The target was Activator of Hsp90 ATPase homologue 1/2-like C-terminal domain-containing protein, from bacteria.

Target sequence: MTERSIAHGSFTVERKYKHAPSKVYSAWSNPEFKRQWFGSPSPDKPKDVMDFRVGGREFNEAEMGGDTYVFDVTYRDIVPDNRIIYTYEMLKNGARISVSLATVEFFPEAAGTRMVVKEDGAFLDGLDKMADREAGTNYIIDLMGKWLDEQ

Starting minibinder sequence: SDEDEAENEREIKRLAKEVYNEVKKEQGGKLKLTKEQREALVKNAKKYVRKNSDLDDVSDKEIERIIRRNFSFVFFAQGSSN

This is the structural model for those sequences.
Amino acid sequence: MTERSIAHGSFTVERKYKHAPSKVYSAWSNPEFKRQWFGSPSPDKPKDVMDFRVGGREFNEAEMGGDTYVFDVTYRDIVPDNRIIYTYEMLKNGARISVSLATVEFFPEAAGTRMVVKEDGAFLDGLDKMADREAGTNYIIDLMGKWLDEQ
Amino acid sequence: SDEDEAENEREIKRLAKEVYNEVKKEQGGKLKLTKEQREALVKNAKKYVRKNSDLDDVSDKEIERIIRRNFSFVFFAQGSSN
């Protein structure tokens, strides 16, 4: 029985791109594009879904090295080319380890975009840590930028 | 075809997972890799896929893309640093 606790934390990841806001936004809004930089690609698993609309679900699951990770998202607010707000939970081996609110904003800057990702999380029972969520978010956002530049 | 592409992707994912599992075992069961180690894992997984499958009509670039996509979610979930 894990001792119960909630740690709260927030972080911000900011990036600048030489791409227009609509292009940066499309990396998030188009399921075919997003699966190139994020997700557990399993063409035969019905649980891996992305329904990009308010109230829609994004679900990702991967088993690797004896551990199963789940990223389970509900989209809460969407303004095309401007912002995306979603809530999500992370599970590891069936245990909920964190619950988060994430906001993504796309600001036009000259010929490019400043993207700001902010997350506010509840990190449960010592099973997940804000520092790990922040590191993982920085990691995956850099993959997005690399993919975007290759387009 | 879509079915052929899906089968290729499943095979690449399965073989890449075997390489990941071996590295995790070598690291004592808890795995959080540096950037350099993640790149080595990708290269080793690509080599292993070529050695253990018949995907001559799939480019090295496409095999690597599938491998990287396959690992990216787990690296995100584990809190891998840049």
């Amino acid at each position: 029985m894990t001792e119960r606790s909630i740690a709260h934390g927030s972080f911000t990841v900011e990036r600048k791109y030489k791409h227009a806001p609509s292009k940066v936004y499309s990396a998030w809004s188009n399921p075919e594009f997003k699966r190139q930089w994020f997700g557990s690609p399993s063409p035969d698993k019905p649980k891996d879904v992305m329904d990009f609309r308010v109230g829609g679900r994004e679900f990702n699951e991967a088993e690797m090295g004896g551990d199963t990770y789940v990223f389970d998202v509900t989209y809460r607010d969407i303004v095309p080319d401007n912002r995306i707000i979603y809530t999500y939970e992370m599970l590891k081996n069936g245990a909920r380890i964190s619950v988060s609110l994430a906001t993504v904003e796309f600001f036009p800057e000259a010929a490019g975009t400043r993207m700001v990702v902010k997350e506010d999380g509840a990190f449960l029972d010592g099973l997940d840590k804000m520092a790990d969520r922040e590191a993982g978010t920085n990691y995956i956002i850099d993959l997005m930028g690399k993919w975007l530049d290759e387009q | 075809s879509d079915e052929d592409e899906a089968e290729n992707e499943r095979e690449i994912k399965r073989l890449a997972k075997e390489v990941y599992n071996e590295v995790k075992k070598e690291q004592g069961g808890k795995l959080k890799l540096t950037k350099e180690q993640r790149e080595a894992l990708v290269k080793n997984a690509k080599k292993y896929v070529r050695k253990n499958s018949d995907l001559d009509d799939v480019s090295d670039k496409e095999i690597e893309r599938i491998i990287r996509r396959n690992f990216s979610f787990v690296f995100f979930a584990q809190g891998s640093s840049n």

Every structure and every effect on binding described here came from computation rather than measurement.

The first variant introduced p.Glu9Val, p.Arg38Glu and p.Phe76Glu into the binder and was far less likely to bind than the starting design, by the model. It could not be placed reliably on the target. Binder Phe76, in helix 3, had nestled against target Phe38, Phe71, Met90 and Ile140, so a charge in this hydrophobic pocket was a likely cause. The starting design remained the current lead.

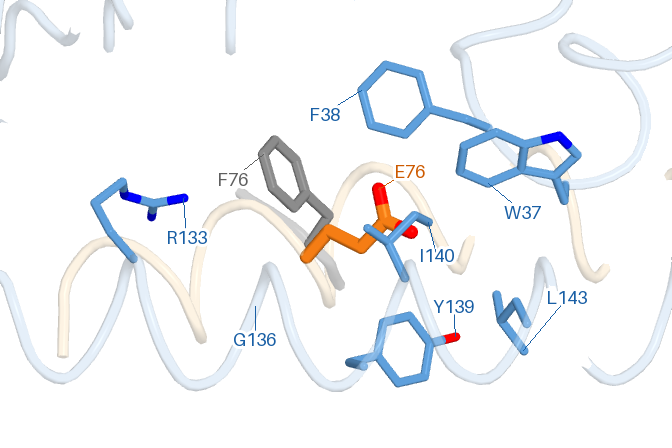
The p.Phe76Glu swap is overlaid on the earlier pose near target Phe38 and Ile140, with the old side chain gray, the new one orange and target residues blue. Only one of the repeated predictions is pictured each time, with dashes for its possible hydrogen bonds; the discussion ignores those that don't recur across predictions.

Next came p.Lys13Glu, p.Phe73Ile and p.Ser81Ala, a combination that was superior by the score and became the current lead. In helix 3, binder Ile73 kept the aromatic ring's contacts with target Phe38, Gly39, Asn60 and Ala62 but reached less widely. Binder residue 13 lost its hydrogen bond to the backbone of target Pro41. A compact hydrophobe may have fitted better at 73, although no swap was tested alone.

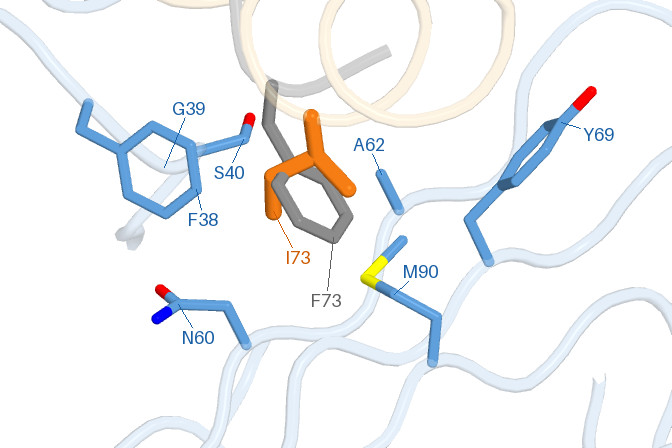
The p.Phe73Ile swap is shown beside target Phe38, Gly39, Asn60 and Ala62.

With p.Arg65Glu, p.Phe71Ala and p.Phe76Glu, the design was far inferior to the current lead by the score. No dependable complex emerged. Besides again charging the pocket residue, the swaps removed the binder arginine that hydrogen-bonded to target Gln36 and the ring that rested on target Met64.

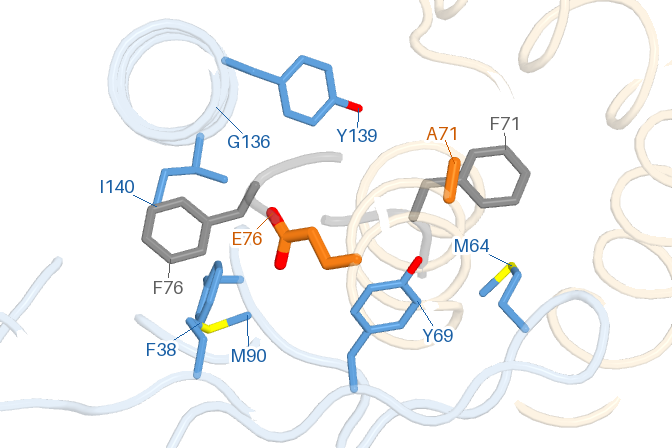
Superimposed on the earlier pose, p.Phe76Glu and p.Phe71Ala appear with target Phe38, Met64 and Met90.

The model rated a variant carrying p.Lys24Gly, p.Arg69Trp and p.Gly79Arg much less likely to bind, and it was set aside. In helix 1, binder Gly24 lost the lysine's salt bridge to target Asp67, and glycine also tends to weaken helices. Binder Trp69 reached target Pro41 but gave up the arginine's hydrogen bond to the backbone of target Arg35. Either loss could have mattered.

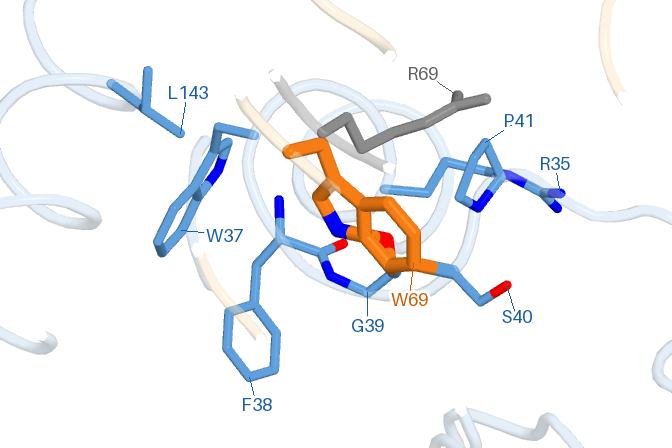
Target Arg35, Trp37 and Pro41 surround p.Arg69Trp.

The swaps p.Lys17Arg, p.Val74Phe and p.Gly79Ser were together inferior by the score and were dropped. Binder Phe74 extended the valine's contacts with target Met64 and Tyr69 to Ala62 and Glu63. However, binder residue 17 now only grazed that methionine, and binder Gln78 lost its hydrogen bond to that tyrosine. The larger ring may have disturbed its neighbours.

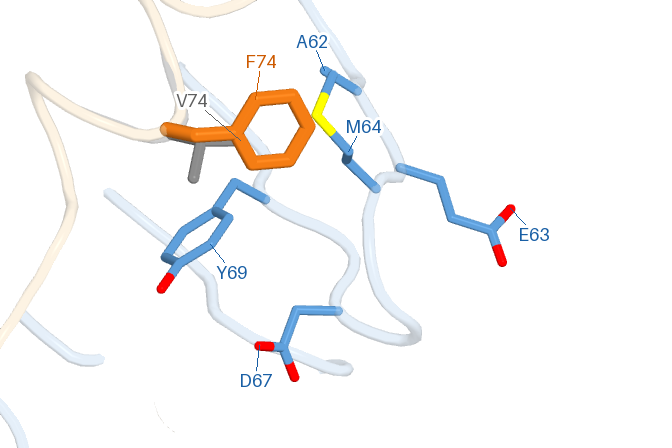
The p.Val74Phe swap is drawn with target Ala62, Met64 and Tyr69.

Combining p.Glu9Lys, p.Ser72Glu and p.Ala77Glu made binding far less likely, by the model. Binder Glu72 lay against hydrophobic target Phe38 and Ile140, while binder Glu77 met target Met90 and Ile97 and approached the negative Asp128. Binder residue 9 also lost its salt bridge to target Arg35. Charge burial and repulsion were plausible costs, and the current lead stood.

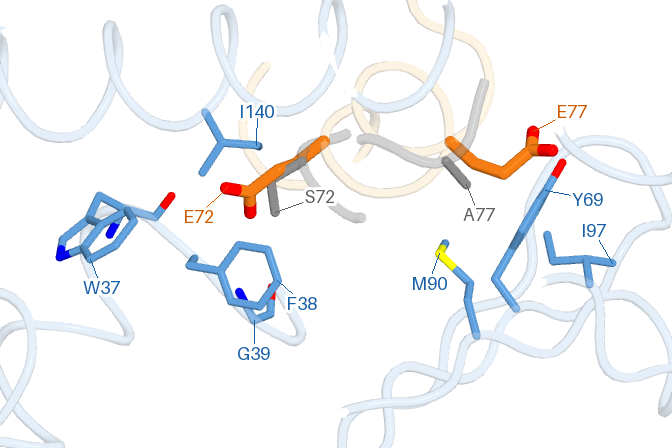
The swaps p.Ser72Glu and p.Ala77Glu appear among target Phe38, Met90, Ile97 and Ile140.

A variant with p.Glu13Val, p.Lys17Leu and p.Arg69Tyr proved inferior by the score and was not kept. Binder Val13 and Leu17 rested on target Pro41 and Met64, respectively. Binder Tyr69 reached target Leu143 but lacked the hydrogen bond to the backbone of target Arg35, and binder Arg65 lost some contact with target Gln36. The added nonpolar contact apparently did not compensate.

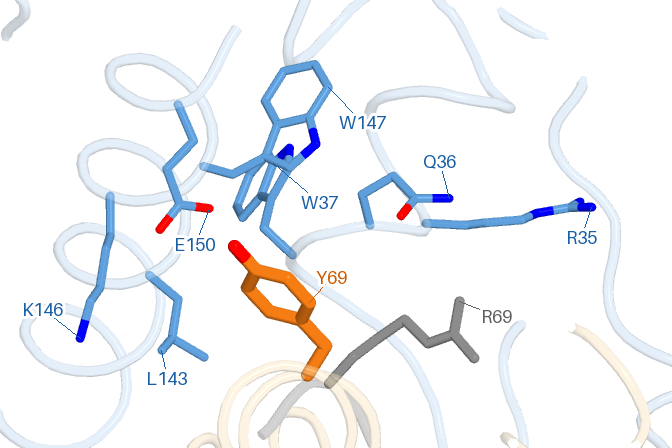
The p.Arg69Tyr swap is shown near target Gln36, Trp37 and Leu143.

By the model, p.Lys32Arg, p.Arg69Tyr and p.Phe76Tyr left the design much less likely to bind, so none was retained. Binder Arg32 preserved a loop salt bridge to target Asp132, and binder Tyr69 this time bonded to the backbone of target Arg35. Binder Tyr76 stayed in the pocket and added a hydrogen bond to target Tyr88. These contacts did not explain so large a decline.

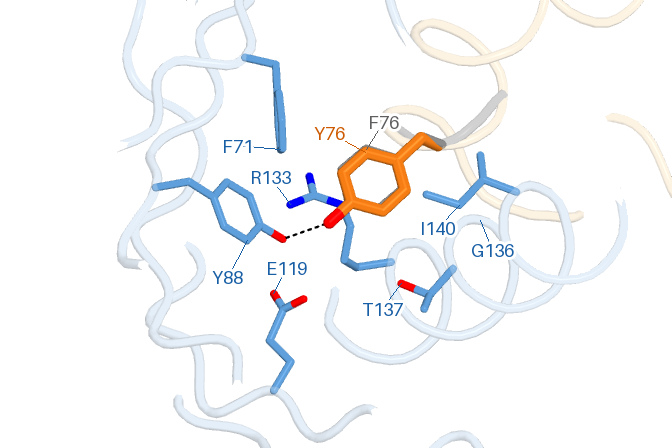
Target Phe71, Tyr88 and Ile140 frame p.Phe76Tyr.

The set p.Val74Met, p.Phe75His and p.Phe76Tyr was inferior to the current lead by the score. Along helix 3, binder Met74 still touched target Met64 and Tyr69, binder His75 still met target Tyr139, and binder Tyr76 again bonded to target Tyr88. Burying a polar group means stripping away its water, a cost that the new hydrogen bond may not have repaid.

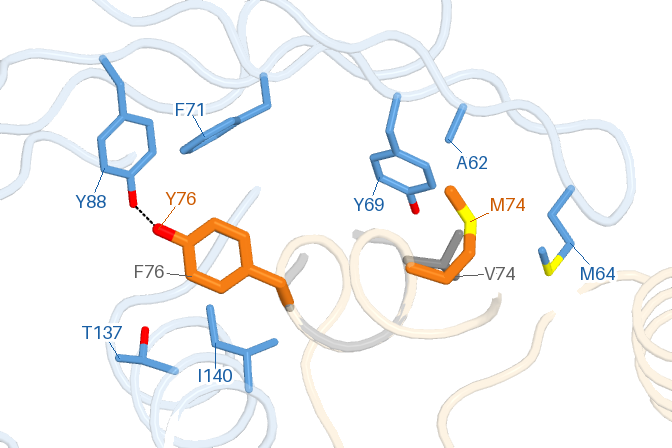
The swaps p.Phe76Tyr and p.Val74Met are drawn with target Met64, Tyr69 and Tyr88.

Introducing p.Lys17Tyr, p.Lys32Asn and p.Phe71Met gave a far inferior design by the score, leaving the current lead in place. Binder Tyr17 lay against target Glu63 and Met64, but binder Met71 only brushed the methionine on which the phenylalanine had rested. Neutral binder Asn32 lost the salt bridge to target Asp132. Both losses may have contributed.

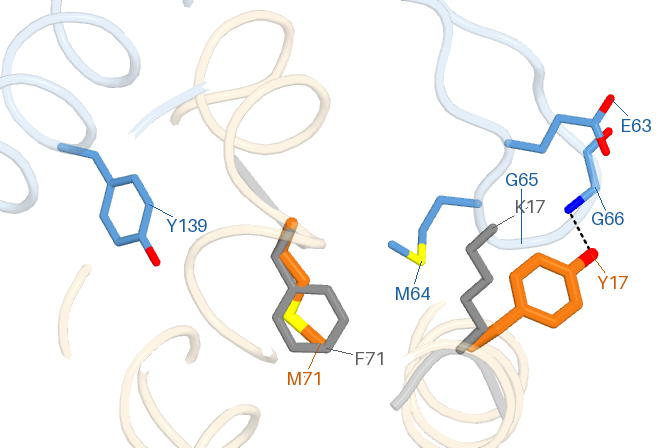
The swaps p.Lys17Tyr and p.Phe71Met appear beside target Glu63, Met64 and Gly65.

The variant bearing p.Asn21Asp, p.Asn70Phe and p.Phe76Leu was more likely to bind, by the model, and became the current lead. Binder Phe70 settled against target Met64, which the asparagine had scarcely reached, giving a favorable type of pairing between ring and methionine. Binder Leu76 kept nearly all the pocket contacts while remaining nonpolar, and binder Asp21 preserved a hydrogen bond to the backbone of target Gly65. Their individual contributions could not be separated.

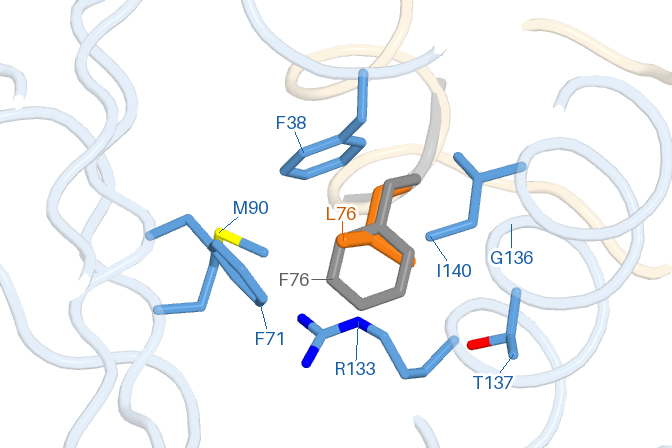
The p.Phe76Leu swap sits among target Phe38, Phe71, Met90 and Ile140.

After p.Val42Ile, p.Arg65Lys and p.Gln78Ala, the design was comparable by the score, and the current lead was retained. Binder Lys65 exchanged hydrogen bonds to target Gln36 for a salt bridge to target Glu150, while binder Glu64 lost one to target Lys146. Binder Ala78 touched target Tyr69 without the glutamine's hydrogen bond. Gains and losses may have balanced.

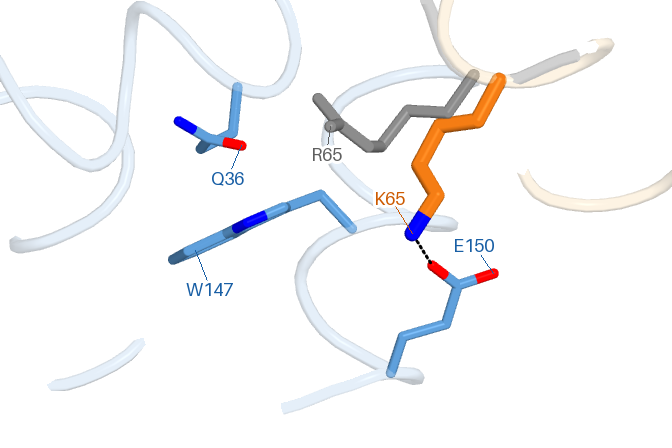
The p.Arg65Lys swap is shown with target Gln36, Trp147 and Glu150.

Binding became much less likely, by the model, with p.Glu9Gln, p.Arg69Asp and p.Ile73Phe, which were discarded. Restored binder Phe73 touched more of the target, including Tyr69, Phe71 and Met90, so broader contact did not ensure improvement. The short, acidic binder Asp69 no longer engaged target Arg35 or Gln36, suggesting that arginine's reach had been useful.

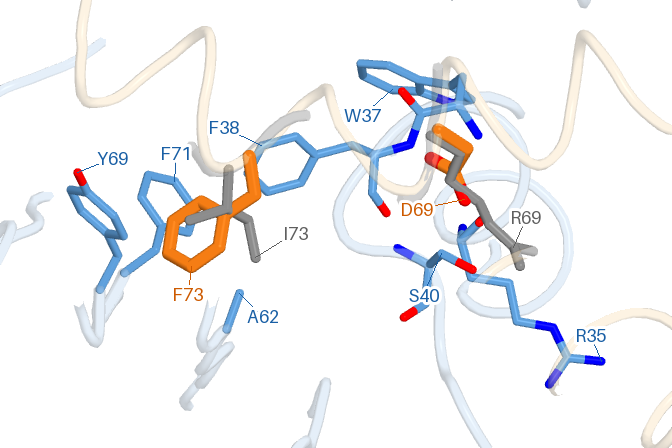
The swaps p.Ile73Phe and p.Arg69Asp appear near target Arg35, Phe38 and Tyr69.

A variant combining p.Val42Ile, p.Arg65Lys and p.Asn82Gln was about as likely to bind as the current lead, by the model, and did not replace it. Binder Ile42 and Gln82 had little or no target contact. Binder Lys65 only skimmed target Gln36 and Glu150, which suggested that the arginine's hydrogen bonds were dispensable.

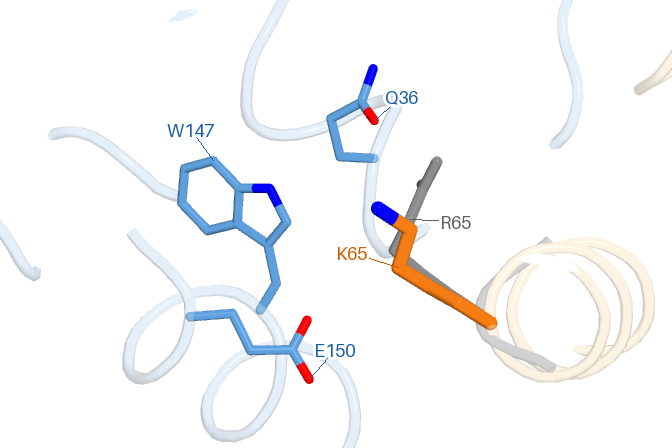
Target Gln36, Trp147 and Glu150 are drawn around p.Arg65Lys.

The score placed p.Ala6Glu, p.Glu36Lys and p.Gln78Ala together as superior, making this variant the current lead. Binder residues 6 and 36, in helices 1 and 2, had no persistent target contact before or after. Binder Ala78 stayed against target Tyr69 but gave up the hydrogen bond. The contacts did not account for the gain, and the same alanine had appeared earlier in a variant that made no clear difference.

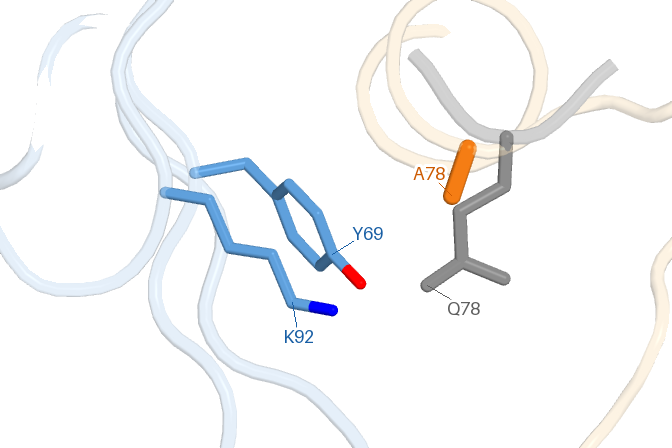
The p.Gln78Ala swap is shown beside target Tyr69 and Lys92.

With p.Glu13Asp, p.Arg69Ile and p.Ala81Glu, the variant was far inferior by the score and was rejected. The shorter binder Asp13 lost a hydrogen bond to target Ser40. Binder Ile69 touched only target Trp37, whereas arginine had spanned target Arg35 to Gly39. In the binder's tail, Glu81 lost the alanine's hold on target Ala131 and Asp132. Each swap thinned the interface, so all may have shared the blame.

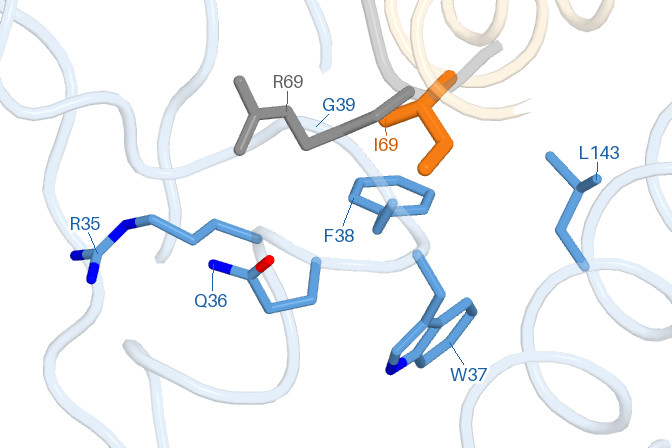
The p.Arg69Ile swap lies alongside target Arg35, Trp37 and Gly39.

The combination p.Arg38Tyr, p.Phe70Ile and p.Val74Ser was far less likely to bind than the current lead, by the model. Its position on the target could not be predicted with confidence. Binder Phe70 and Val74 had both covered target Met64, so removing the ring and making its neighbour polar probably undermined that hydrophobic cluster.

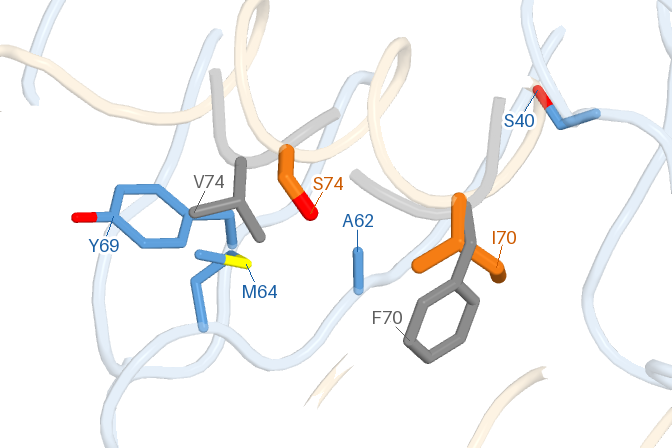
Overlaid on the earlier pose, p.Val74Ser and p.Phe70Ile appear with target Met64 and Tyr69.

By the score, a variant with p.Lys17Pro, p.Ser72Gly and p.Ile73Ala was greatly inferior, and it went no further. Binder Gly72 lost the serine's hydrogen bond to the backbone of target Gly39, and binder Ala73 no longer reached target Phe38, Asn60 or Ala62. Proline in helix 1 and glycine in helix 3 may also have destabilized the fold.

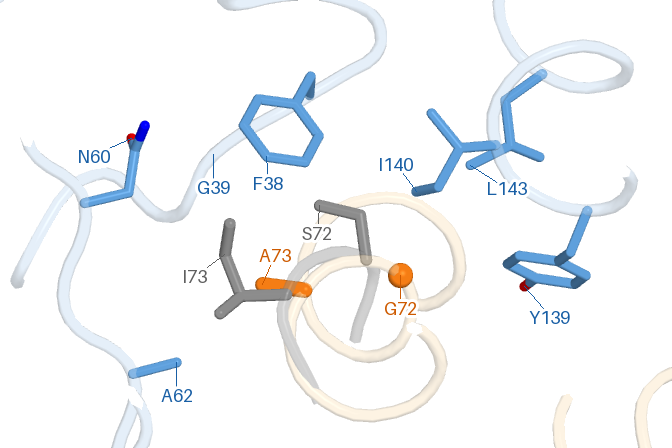
The swaps p.Ile73Ala and p.Ser72Gly are shown with target Phe38, Gly39, Asn60 and Ala62.

The swaps p.Glu39Thr, p.Phe70Met and p.Ala77Asn made the design much less likely to bind, by the model. Binder Thr39 stayed clear of the interface, and binder Met70 still met target Met64. Binder Asn77 lost the alanine's contact with target Met90, while binder Ser72 lost its contacts with target Phe38 and Gly39. A larger, polar residue at 77 may have unseated helix 3.

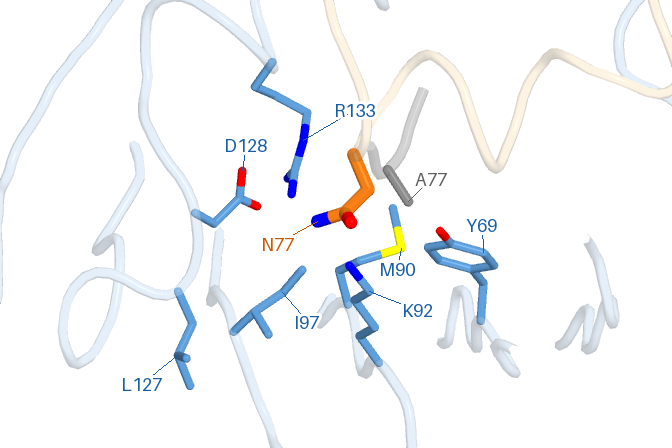
Target Tyr69, Met90 and Ile97 surround p.Ala77Asn.

The current lead thus finished as the best design, far superior to the start by the score and with a confidently predicted interface. It carried p.Ala6Glu, p.Lys13Glu, p.Asn21Asp, p.Glu36Lys, p.Asn70Phe, p.Phe73Ile, p.Phe76Leu, p.Gln78Ala and p.Ser81Ala.

Final minibinder sequence: SDEDEEENEREIERLAKEVYDEVKKEQGGKLKLTKKQREALVKNAKKYVRKNSDLDDVSDKEIERIIRRFFSIVFLAAGSAN

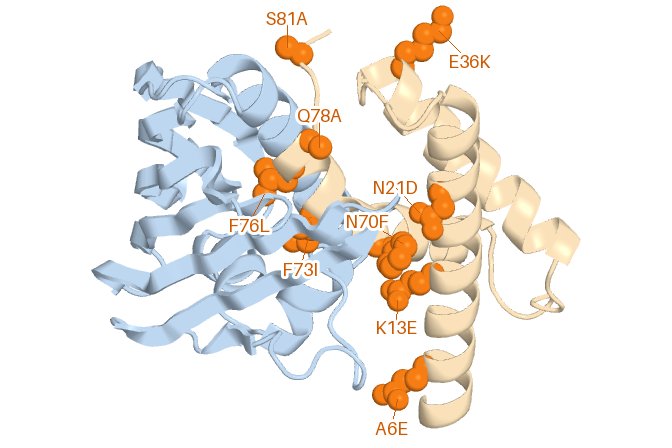
The final complex shows the target in pale blue and the binder in pale orange, with side chains that differ from the start as orange spheres.

Because swaps came in groups, preferences at single positions remained inferences. The predictions favored an interface carried by a largely nonpolar face of binder helix 3: leucine at 76 in the pocket of target Phe38, Phe71, Met90 and Ile140, isoleucine at 73, and a small alanine at 77. They also favored binder Phe70, Phe71 and Val74 around target Met64. At the rim, binder Arg69 and Ser72 hydrogen-bonded to the target backbone, and binder Lys24 paired with target Asp67, while binder positions 65 and 78 tolerated change. The predictions disfavored variants that put charge or added polarity at binder positions 76 and 77, replaced binder Arg69, Ser72 or Val74, or introduced glycine or proline into the contacting helices.